Antibody Fv edits at a charged, partly aromatic site on a putative lysozyme

This site on a putative lysozyme posed a mixed chemical problem: aromatic and aliphatic side chains, which favor burial, lay among acidic and basic ones, which need water or polar partners. All structures and binding effects were computed, not measured.

Target: MSKYLISIEDSIKDILSTPIGSRVMLPQYGSRLFELIDRRVNDEFRADLSYFVIEAVQRWEKRVQIDEVKLISLRDHKLSFKILLTNGKEIGVEI

Starting Fv: VH: QVQLQESGPGLVKPSQTLSLSCTVSGGSVSESQYSWSWIRQYPGKGLEWIGYILLRTFKKYNPSLKSRITISQHTSENQFSLKLNSVTVADTAVYYCAREDLSGRPGIDDNIWGQGTMVTVSS VL: QSVLTQPPSASGSPGQSVTISCTGTSSNIGYSNSVSWYQHHPGKAPKLIISEVSKRPSGVPDRFSGSKSGNTASLTVSGLQAEDEAEYYCSSLKGFGRRVFGGGTKLTVL

Folding the sequences together gives this model.
Amino acid sequence: MSKYLISIEDSIKDILSTPIGSRVMLPQYGSRLFELIDRRVNDEFRADLSYFVIEAVQRWEKRVQIDEVKLISLRDHKLSFKILLTNGKEIGVEI
Amino acid sequence: QVQLQESGPGLVKPSQTLSLSCTVSGGSVSESQYSWSWIRQYPGKGLEWIGYILLRTFKKYNPSLKSRITISQHTSENQFSLKLNSVTVADTAVYYCAREDLSGRPGIDDNIWGQGTMVTVSS
Amino acid sequence: QSVLTQPPSASGSPGQSVTISCTGTSSNIGYSNSVSWYQHHPGKAPKLIISEVSKRPSGVPDRFSGSKSGNTASLTVSGLQAEDEAEYYCSSLKGFGRRVFGGGTKLTVL
């Protein structure tokens, strides 16, 4: 019935899929990843993706550190990427 | 405590490549939550962001300089570096390296600058 | 010149308050809450004193405070002390991960 701790994977997915400003009770929660949807994929895009993923996850999910961010695709306004955590766990994310 | 220290030549001739290193001590250049930046300060003027490296490979550069910049990470030496090609007198500045925490968490140790190194471009 | 505009100097007597402004645009300060202030004593490394507009890192006295309104951020130093004499720089994100800086303000304690 009561769940005291969200899983790390579910927490990360919730953070990254929540646009900053969209939570009324906590408007600073979330990520800026939705600002990337209309961007051209290039080296600057990959840097911005990694920056915003690390920024959002490290602010709101304190239990882990990110080791890698790998772009999978940006197609049809869907951004797909993988996160490797320093504990060895890999998380796929689509936004 | 984590400390950053810039090193490199104090004098570079016009048209040459400026090469600087930033040595990280008390921490690791490989830590993922940080961006590793170069910033410079012109004599008597403000600061200019040069660029950063993130997650060992992701780089972003100031557009006004980007055709001349290379920032690299050197994990075995616990360093990151700046190369600036084809320098002119306008590149004379104090060059700082910095580690910046991306999470926005307040902490003196999370956003750390080196003391800076003066680079003069002159014949 | 500097992307963010700061007054070149400011001054106050011990015990007084001084406010330093940092004016940008809707693409940096007006957009982002990643606004920082750095204290720089000559010969030393710049030190972060305010992050995220108004947050103080550990070890920074609470007489340093920050705010923003529209495109302008402000640093207020209350209860001025001699060691507060330094250069103060603001910075902000612009767009996607790019940092821009102010030209610095030399604070003199009289």

Residues were numbered sequentially along each chain.

Mutant 1. Heavy F58N replaced a ring lying against target Arg46, Ala47 and Ser50. Light S34Y, L93E and R99W changed residues with little or no target contact. Predicted affinity rose, and all four edits were carried forward. Heavy Asn58 hydrogen-bonded to the target Ala47 backbone, light Tyr34 hydrogen-bonded to target Arg59, and light Glu93 formed a salt bridge with target Arg32. Light Trp99 made no lasting contact. The added polar pairs probably shared the credit.

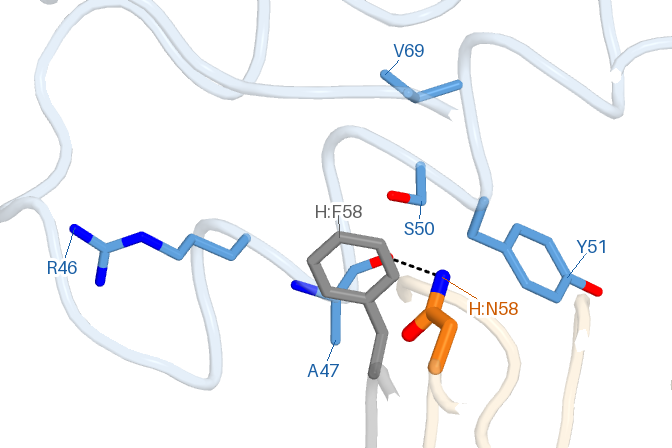
Heavy F58N near target Arg46, Ala47 and Ser50, with the old side chain gray, the new one orange and target residues blue. Each close-up shows one of several predicted models, with close polar atoms joined by dashes; the text follows the consensus of the predictions, so the two can differ.

Mutant 2. Heavy L55M, R56Y, K59R and S103L altered, respectively, packing on target Ile54, Ile66 and Asp67, a salt bridge to Asp67, a marginal contact with Ala47 and packing on Gln58. The set was predicted to destabilize the complex severely. No reliable pose emerged, although leaving target Asp67 without a charged partner may have contributed.

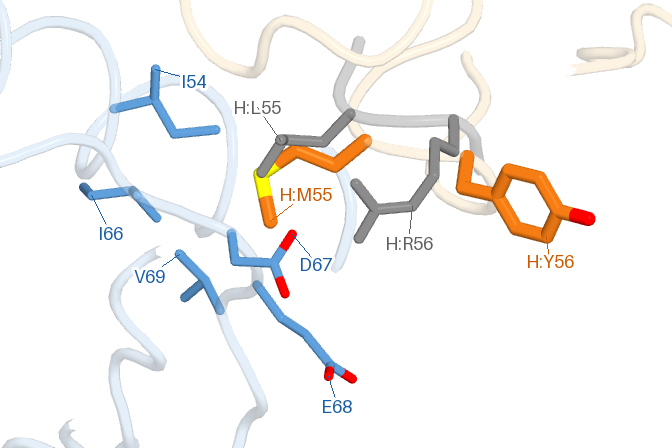
Heavy L55M and R56Y near target Ile54, Ile66 and Asp67.

Mutant 3. Heavy Y52F, S103G and G104Y changed residues that had contacted target Tyr51, Gln58 and, through the backbone, Arg59. The combination was predicted to be neutral and was not kept. Heavy Phe52 still met target Tyr51, suggesting that the hydroxyl was dispensable. Contacts at heavy 103 and 104 faded, perhaps offset by new packing from nearby leucines.

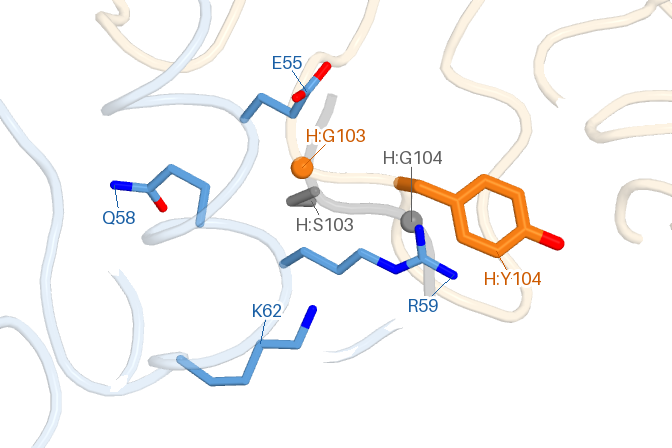
Heavy S103G and G104Y near target Gln58, Arg59 and Lys62.

Mutant 4. Heavy R56M and K60T removed the salt-bridge partners of target Asp67 and of Glu44 and Asp48, respectively. Light Y34W replaced a hydrogen-bond partner of target Arg59, and F96M a ring against target Glu35, Asp48 and Phe52. Predicted affinity fell sharply. Only light Met96 stayed well engaged, on target Asp48 and Phe52. Light Arg98 picked up target Asp48, but this apparently could not replace the lost polar contacts.

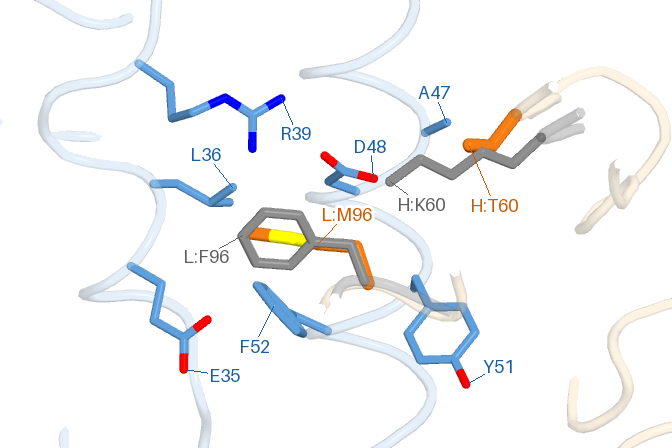
Light F96M and heavy K60T near target Glu35, Asp48 and Phe52.

Mutant 5. Heavy L54R put a charge where leucine had covered target Tyr51 and Ile54. Heavy G104Y, at the backbone contact with target Arg59, and light F96M, against target Glu35, Asp48 and Phe52, both recurred. Predicted affinity was far lower, and the pose was uncertain. Because G104Y had been tolerated in mutant 3, a charge on the hydrophobic patch or loss of the light-chain ring seemed the likelier cause.

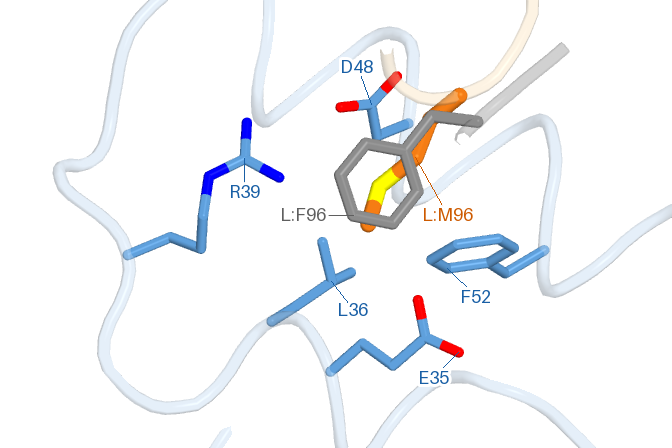
Light F96M near target Glu35, Asp48 and Phe52.

Mutant 6. Heavy L55W, K60Y and L102Y introduced aromatics at contacts with target Ile54, Ile66 and Asp67, with Glu44 and Asp48, and with Tyr51, respectively. They were predicted to weaken binding greatly. The Fv could not be placed reliably; crowding and loss of the lysine's charge were both plausible reasons.

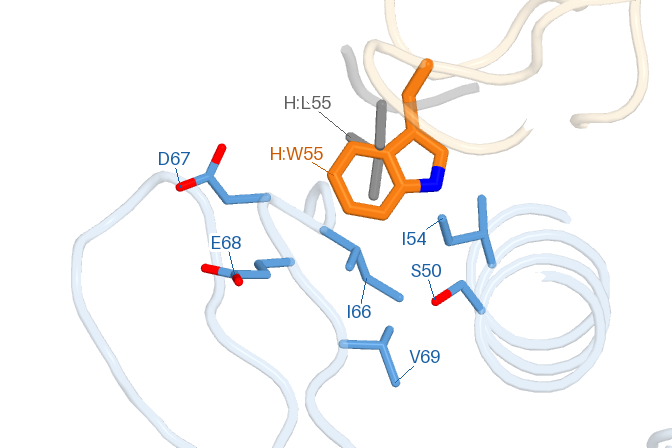
Heavy L55W near target Ile54, Ile66 and Asp67.

Mutant 7. Heavy S32R replaced a serine hydrogen-bonded to target Gln58, Gln65 and the Ile66 backbone, while heavy R56L removed the salt bridge to target Asp67. Light G97L added a side chain where glycine had only grazed target Tyr51. These edits were predicted to stabilize the complex, and the mutant became the best design so far. Heavy Arg32 took over target Asp67 and rested on Thr86, while heavy Leu56 made no stable contact. Light Leu97 packed against target Asp48, Tyr51 and Phe52. The gain probably came from covering these aromatics while keeping the aspartate paired.

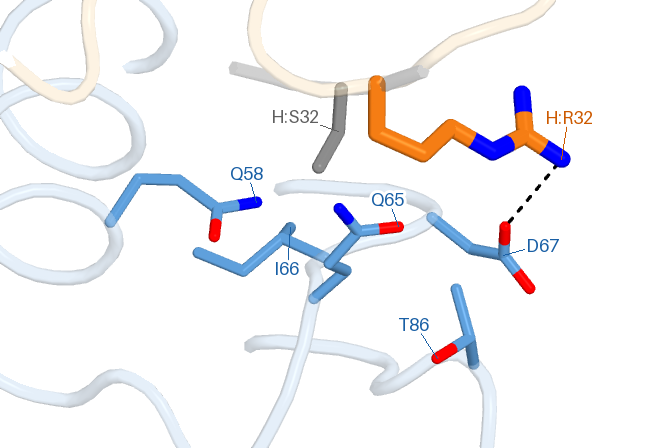
Heavy S32R near target Gln65, Asp67 and Thr86.

Mutant 8. Heavy R32Y removed the new bridge to target Asp67, light L97W enlarged the residue on target Tyr51 and Phe52, and light G95D added an acid at a position without steady contact. The combination was predicted to be strongly deleterious. With no dependable pose, lost charge pairing and excess bulk remained only conjectures.

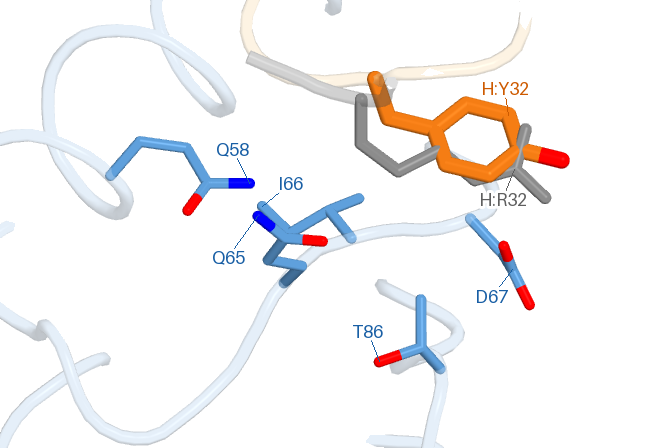
Heavy R32Y, laid onto the earlier design's pose, near target Asp67 and Thr86.

Mutant 9. Heavy R32Y and light E52Q neutralized the partners of target Asp67 and Arg59, respectively, and light L97H replaced the leucine on target Asp48, Tyr51 and Phe52. Predicted affinity dropped steeply. Heavy Tyr32 lay against target Ile66, Asp67 and Thr86, and light His97 still met the aromatics, but light Gln52 scarcely reached target Arg59. Packing apparently did not compensate for the broken salt bridges.

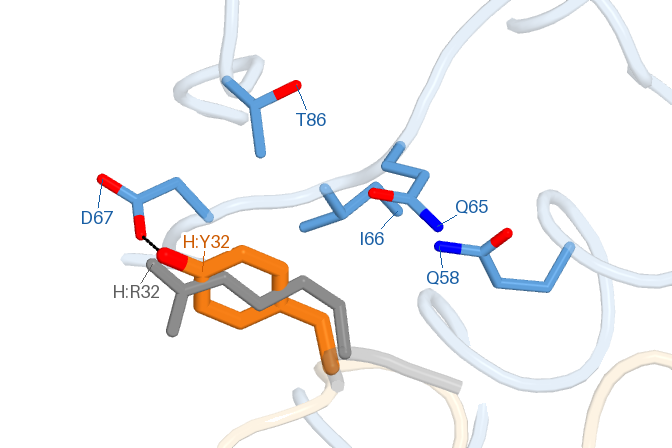
Heavy R32Y near target Ile66, Asp67 and Thr86.

Mutant 10. Heavy K60I and light E93N removed bridges to target Asp48 and Arg32, respectively. Heavy L102F and S103L enlarged residues touching target Tyr51, Glu55 and Gln58. A large weakening of binding was predicted, without a credible pose. Unpaired target charges or a crowded heavy CDR3 could have been responsible.

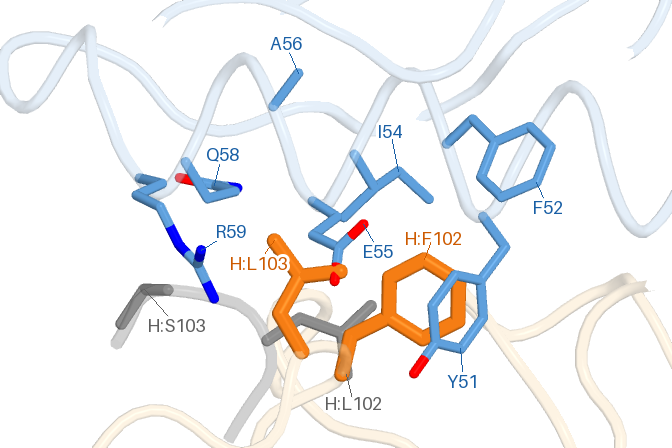
Heavy L102F and S103L, laid onto the earlier design's pose, near target Tyr51, Glu55 and Gln58.

Mutant 11. Heavy N58W and light Y31Q replaced hydrogen-bond partners of target Ser50 and of Arg32 and Glu35, respectively. Heavy L102T and S103E changed the packing on target Tyr51, Glu55 and Gln58. Predicted affinity was much lower. No binding mode was resolved, so contacts could not explain the loss.

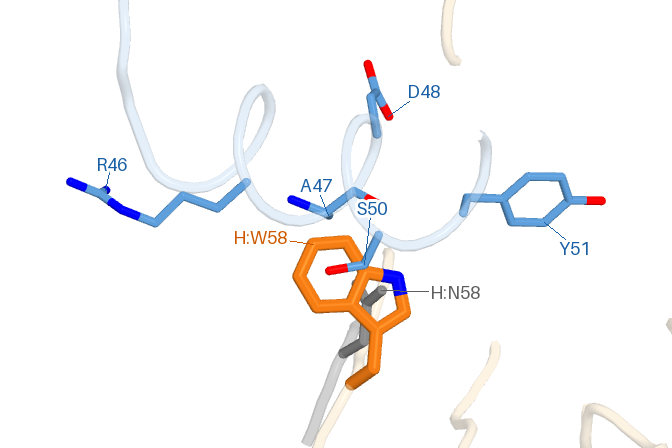
Heavy N58W, laid onto the earlier design's pose, near target Ala47, Ser50 and Tyr51.

Mutant 12. Heavy L55I, N58Q and K59T changed residues that had packed on target Ile54, hydrogen-bonded to Ser50 and brushed Ala47, respectively. Predicted affinity was essentially unchanged, and the edits were not retained. Heavy Gln58 hydrogen-bonded to the target Ala47 backbone, while heavy Ile55 and Thr59 made only slight contact. Either amide therefore seemed able to serve at heavy 58.

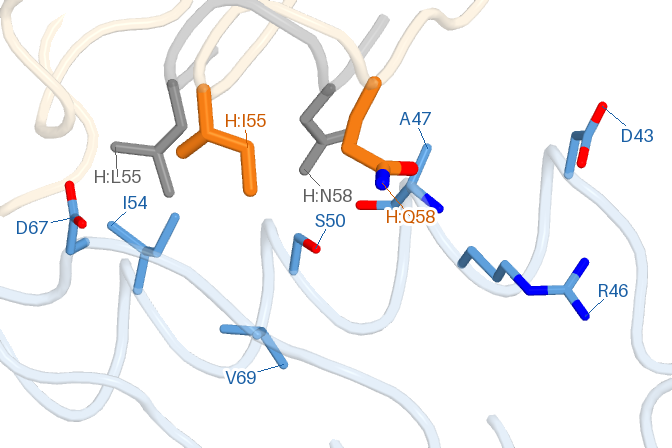
Heavy N58Q and L55I near target Ala47, Ser50 and Ile54.

Mutant 13. Heavy L54K and light L97D charged the positions covering target Tyr51 and its neighbors Ile54 and Phe52. Heavy S103G removed packing on target Gln58, and light R98I a salt bridge to target Glu44. The complex was predicted to be greatly destabilized, and its geometry was uncertain. Burying charges on the hydrophobic patch was probably costly, and light Asp97 may also have repelled target Asp48.

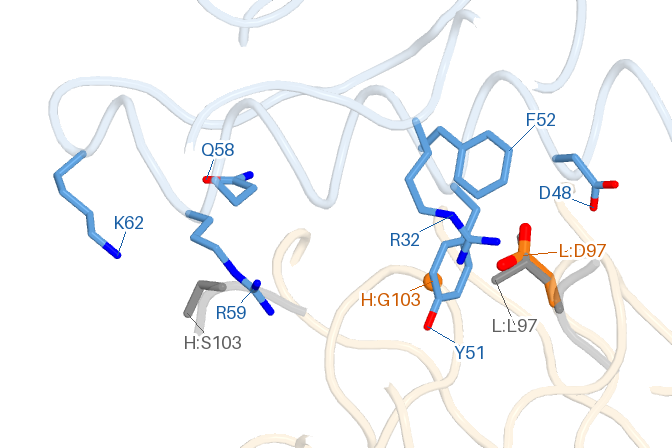
Light L97D and heavy S103G, laid onto the earlier design's pose, near target Asp48, Tyr51, Phe52 and Gln58.

Mutant 14. Heavy L54S, L55F and L102M replaced leucines that together had covered target Tyr51, Ile54 and Glu55. The edits were predicted to be highly deleterious. Heavy Ser54 and Phe55 lost steady contact, Met102 kept only target Tyr51, and heavy Asn58 lost its hydrogen bond. Uncovering target Ile54 was a likely cost.

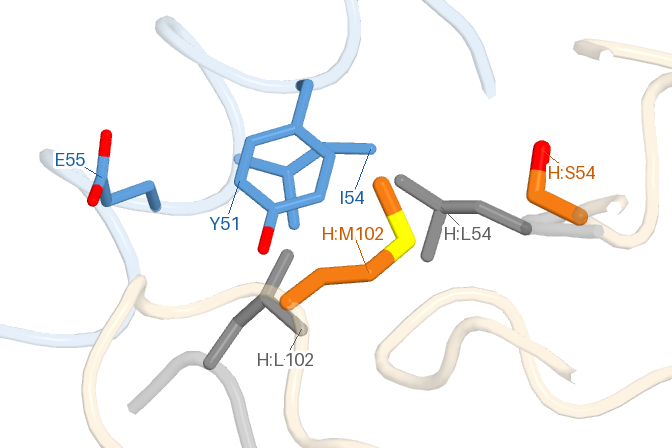
Heavy L102M and L54S near target Tyr51, Ile54 and Glu55.

Mutant 15. Heavy L54V shortened the residue on target Tyr51 and Ile54, and heavy S103A trimmed the one on target Gln58. Light Y31H replaced the hydrogen-bond partner of target Arg32 and Glu35. Predicted affinity fell. Heavy Ala103 kept its contact and added a backbone hydrogen bond to target Arg59, but heavy Val54 hardly reached the target and light His31 disengaged. Both were probably too short.

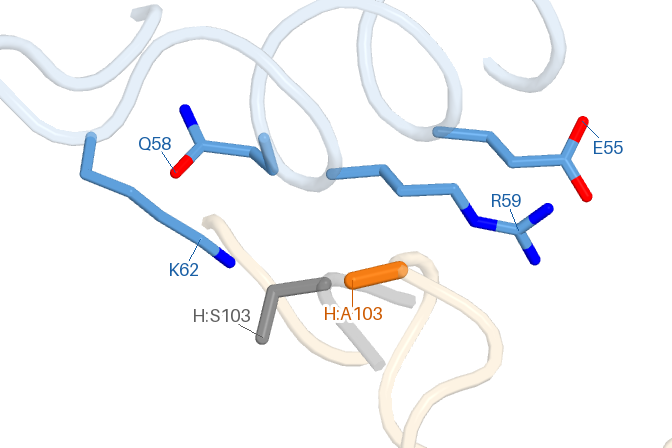
Heavy S103A near target Gln58 and Arg59.

Mutant 7 was the best design overall, with a confidently modelled interface and far higher predicted affinity than the start. It carried heavy S32R, R56L and F58N and light S34Y, L93E, G97L and R99W.

Final Fv: VH: QVQLQESGPGLVKPSQTLSLSCTVSGGSVSERQYSWSWIRQYPGKGLEWIGYILLLTNKKYNPSLKSRITISQHTSENQFSLKLNSVTVADTAVYYCAREDLSGRPGIDDNIWGQGTMVTVSS VL: QSVLTQPPSASGSPGQSVTISCTGTSSNIGYSNYVSWYQHHPGKAPKLIISEVSKRPSGVPDRFSGSKSGNTASLTVSGLQAEDEAEYYCSSEKGFLRWVFGGGTKLTVL

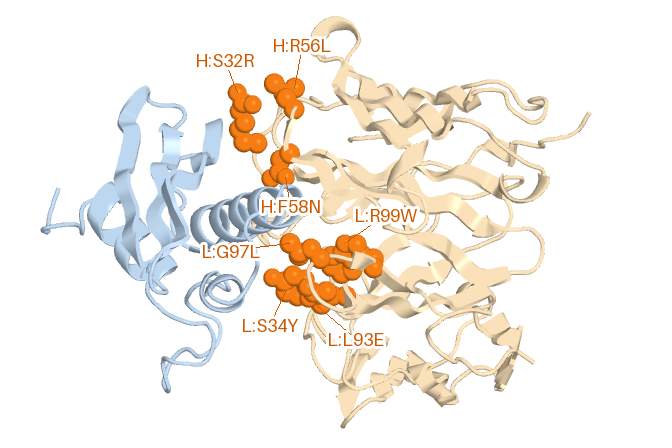
The final complex, with the target pale blue, the binder pale orange and side chains differing from the start as orange spheres.

The predictions favored a leucine-rich cover over target Tyr51, Phe52 and Ile54, supplied by heavy Leu54, Leu55 and Leu102 and light Leu97, with an aromatic ring at heavy 52. Around it, they favored complementary charges: heavy Arg32 for target Asp67, heavy Lys60 for Asp48, light Arg98 for Glu44, light Glu52 for Arg59 and light Glu93 for Arg32. Light Tyr31, Tyr34 and Phe96 suited the region spanning target Arg32, Glu35, Arg39 and Glu55. An amide suited heavy 58, and a small residue heavy 103.

The predictions disfavored charged, shorter or bulkier replacements for the leucines, and removal of a salt bridge unless another residue took it over, as happened at target Asp67. Because every mutant combined several edits, these single-position preferences remained inferences.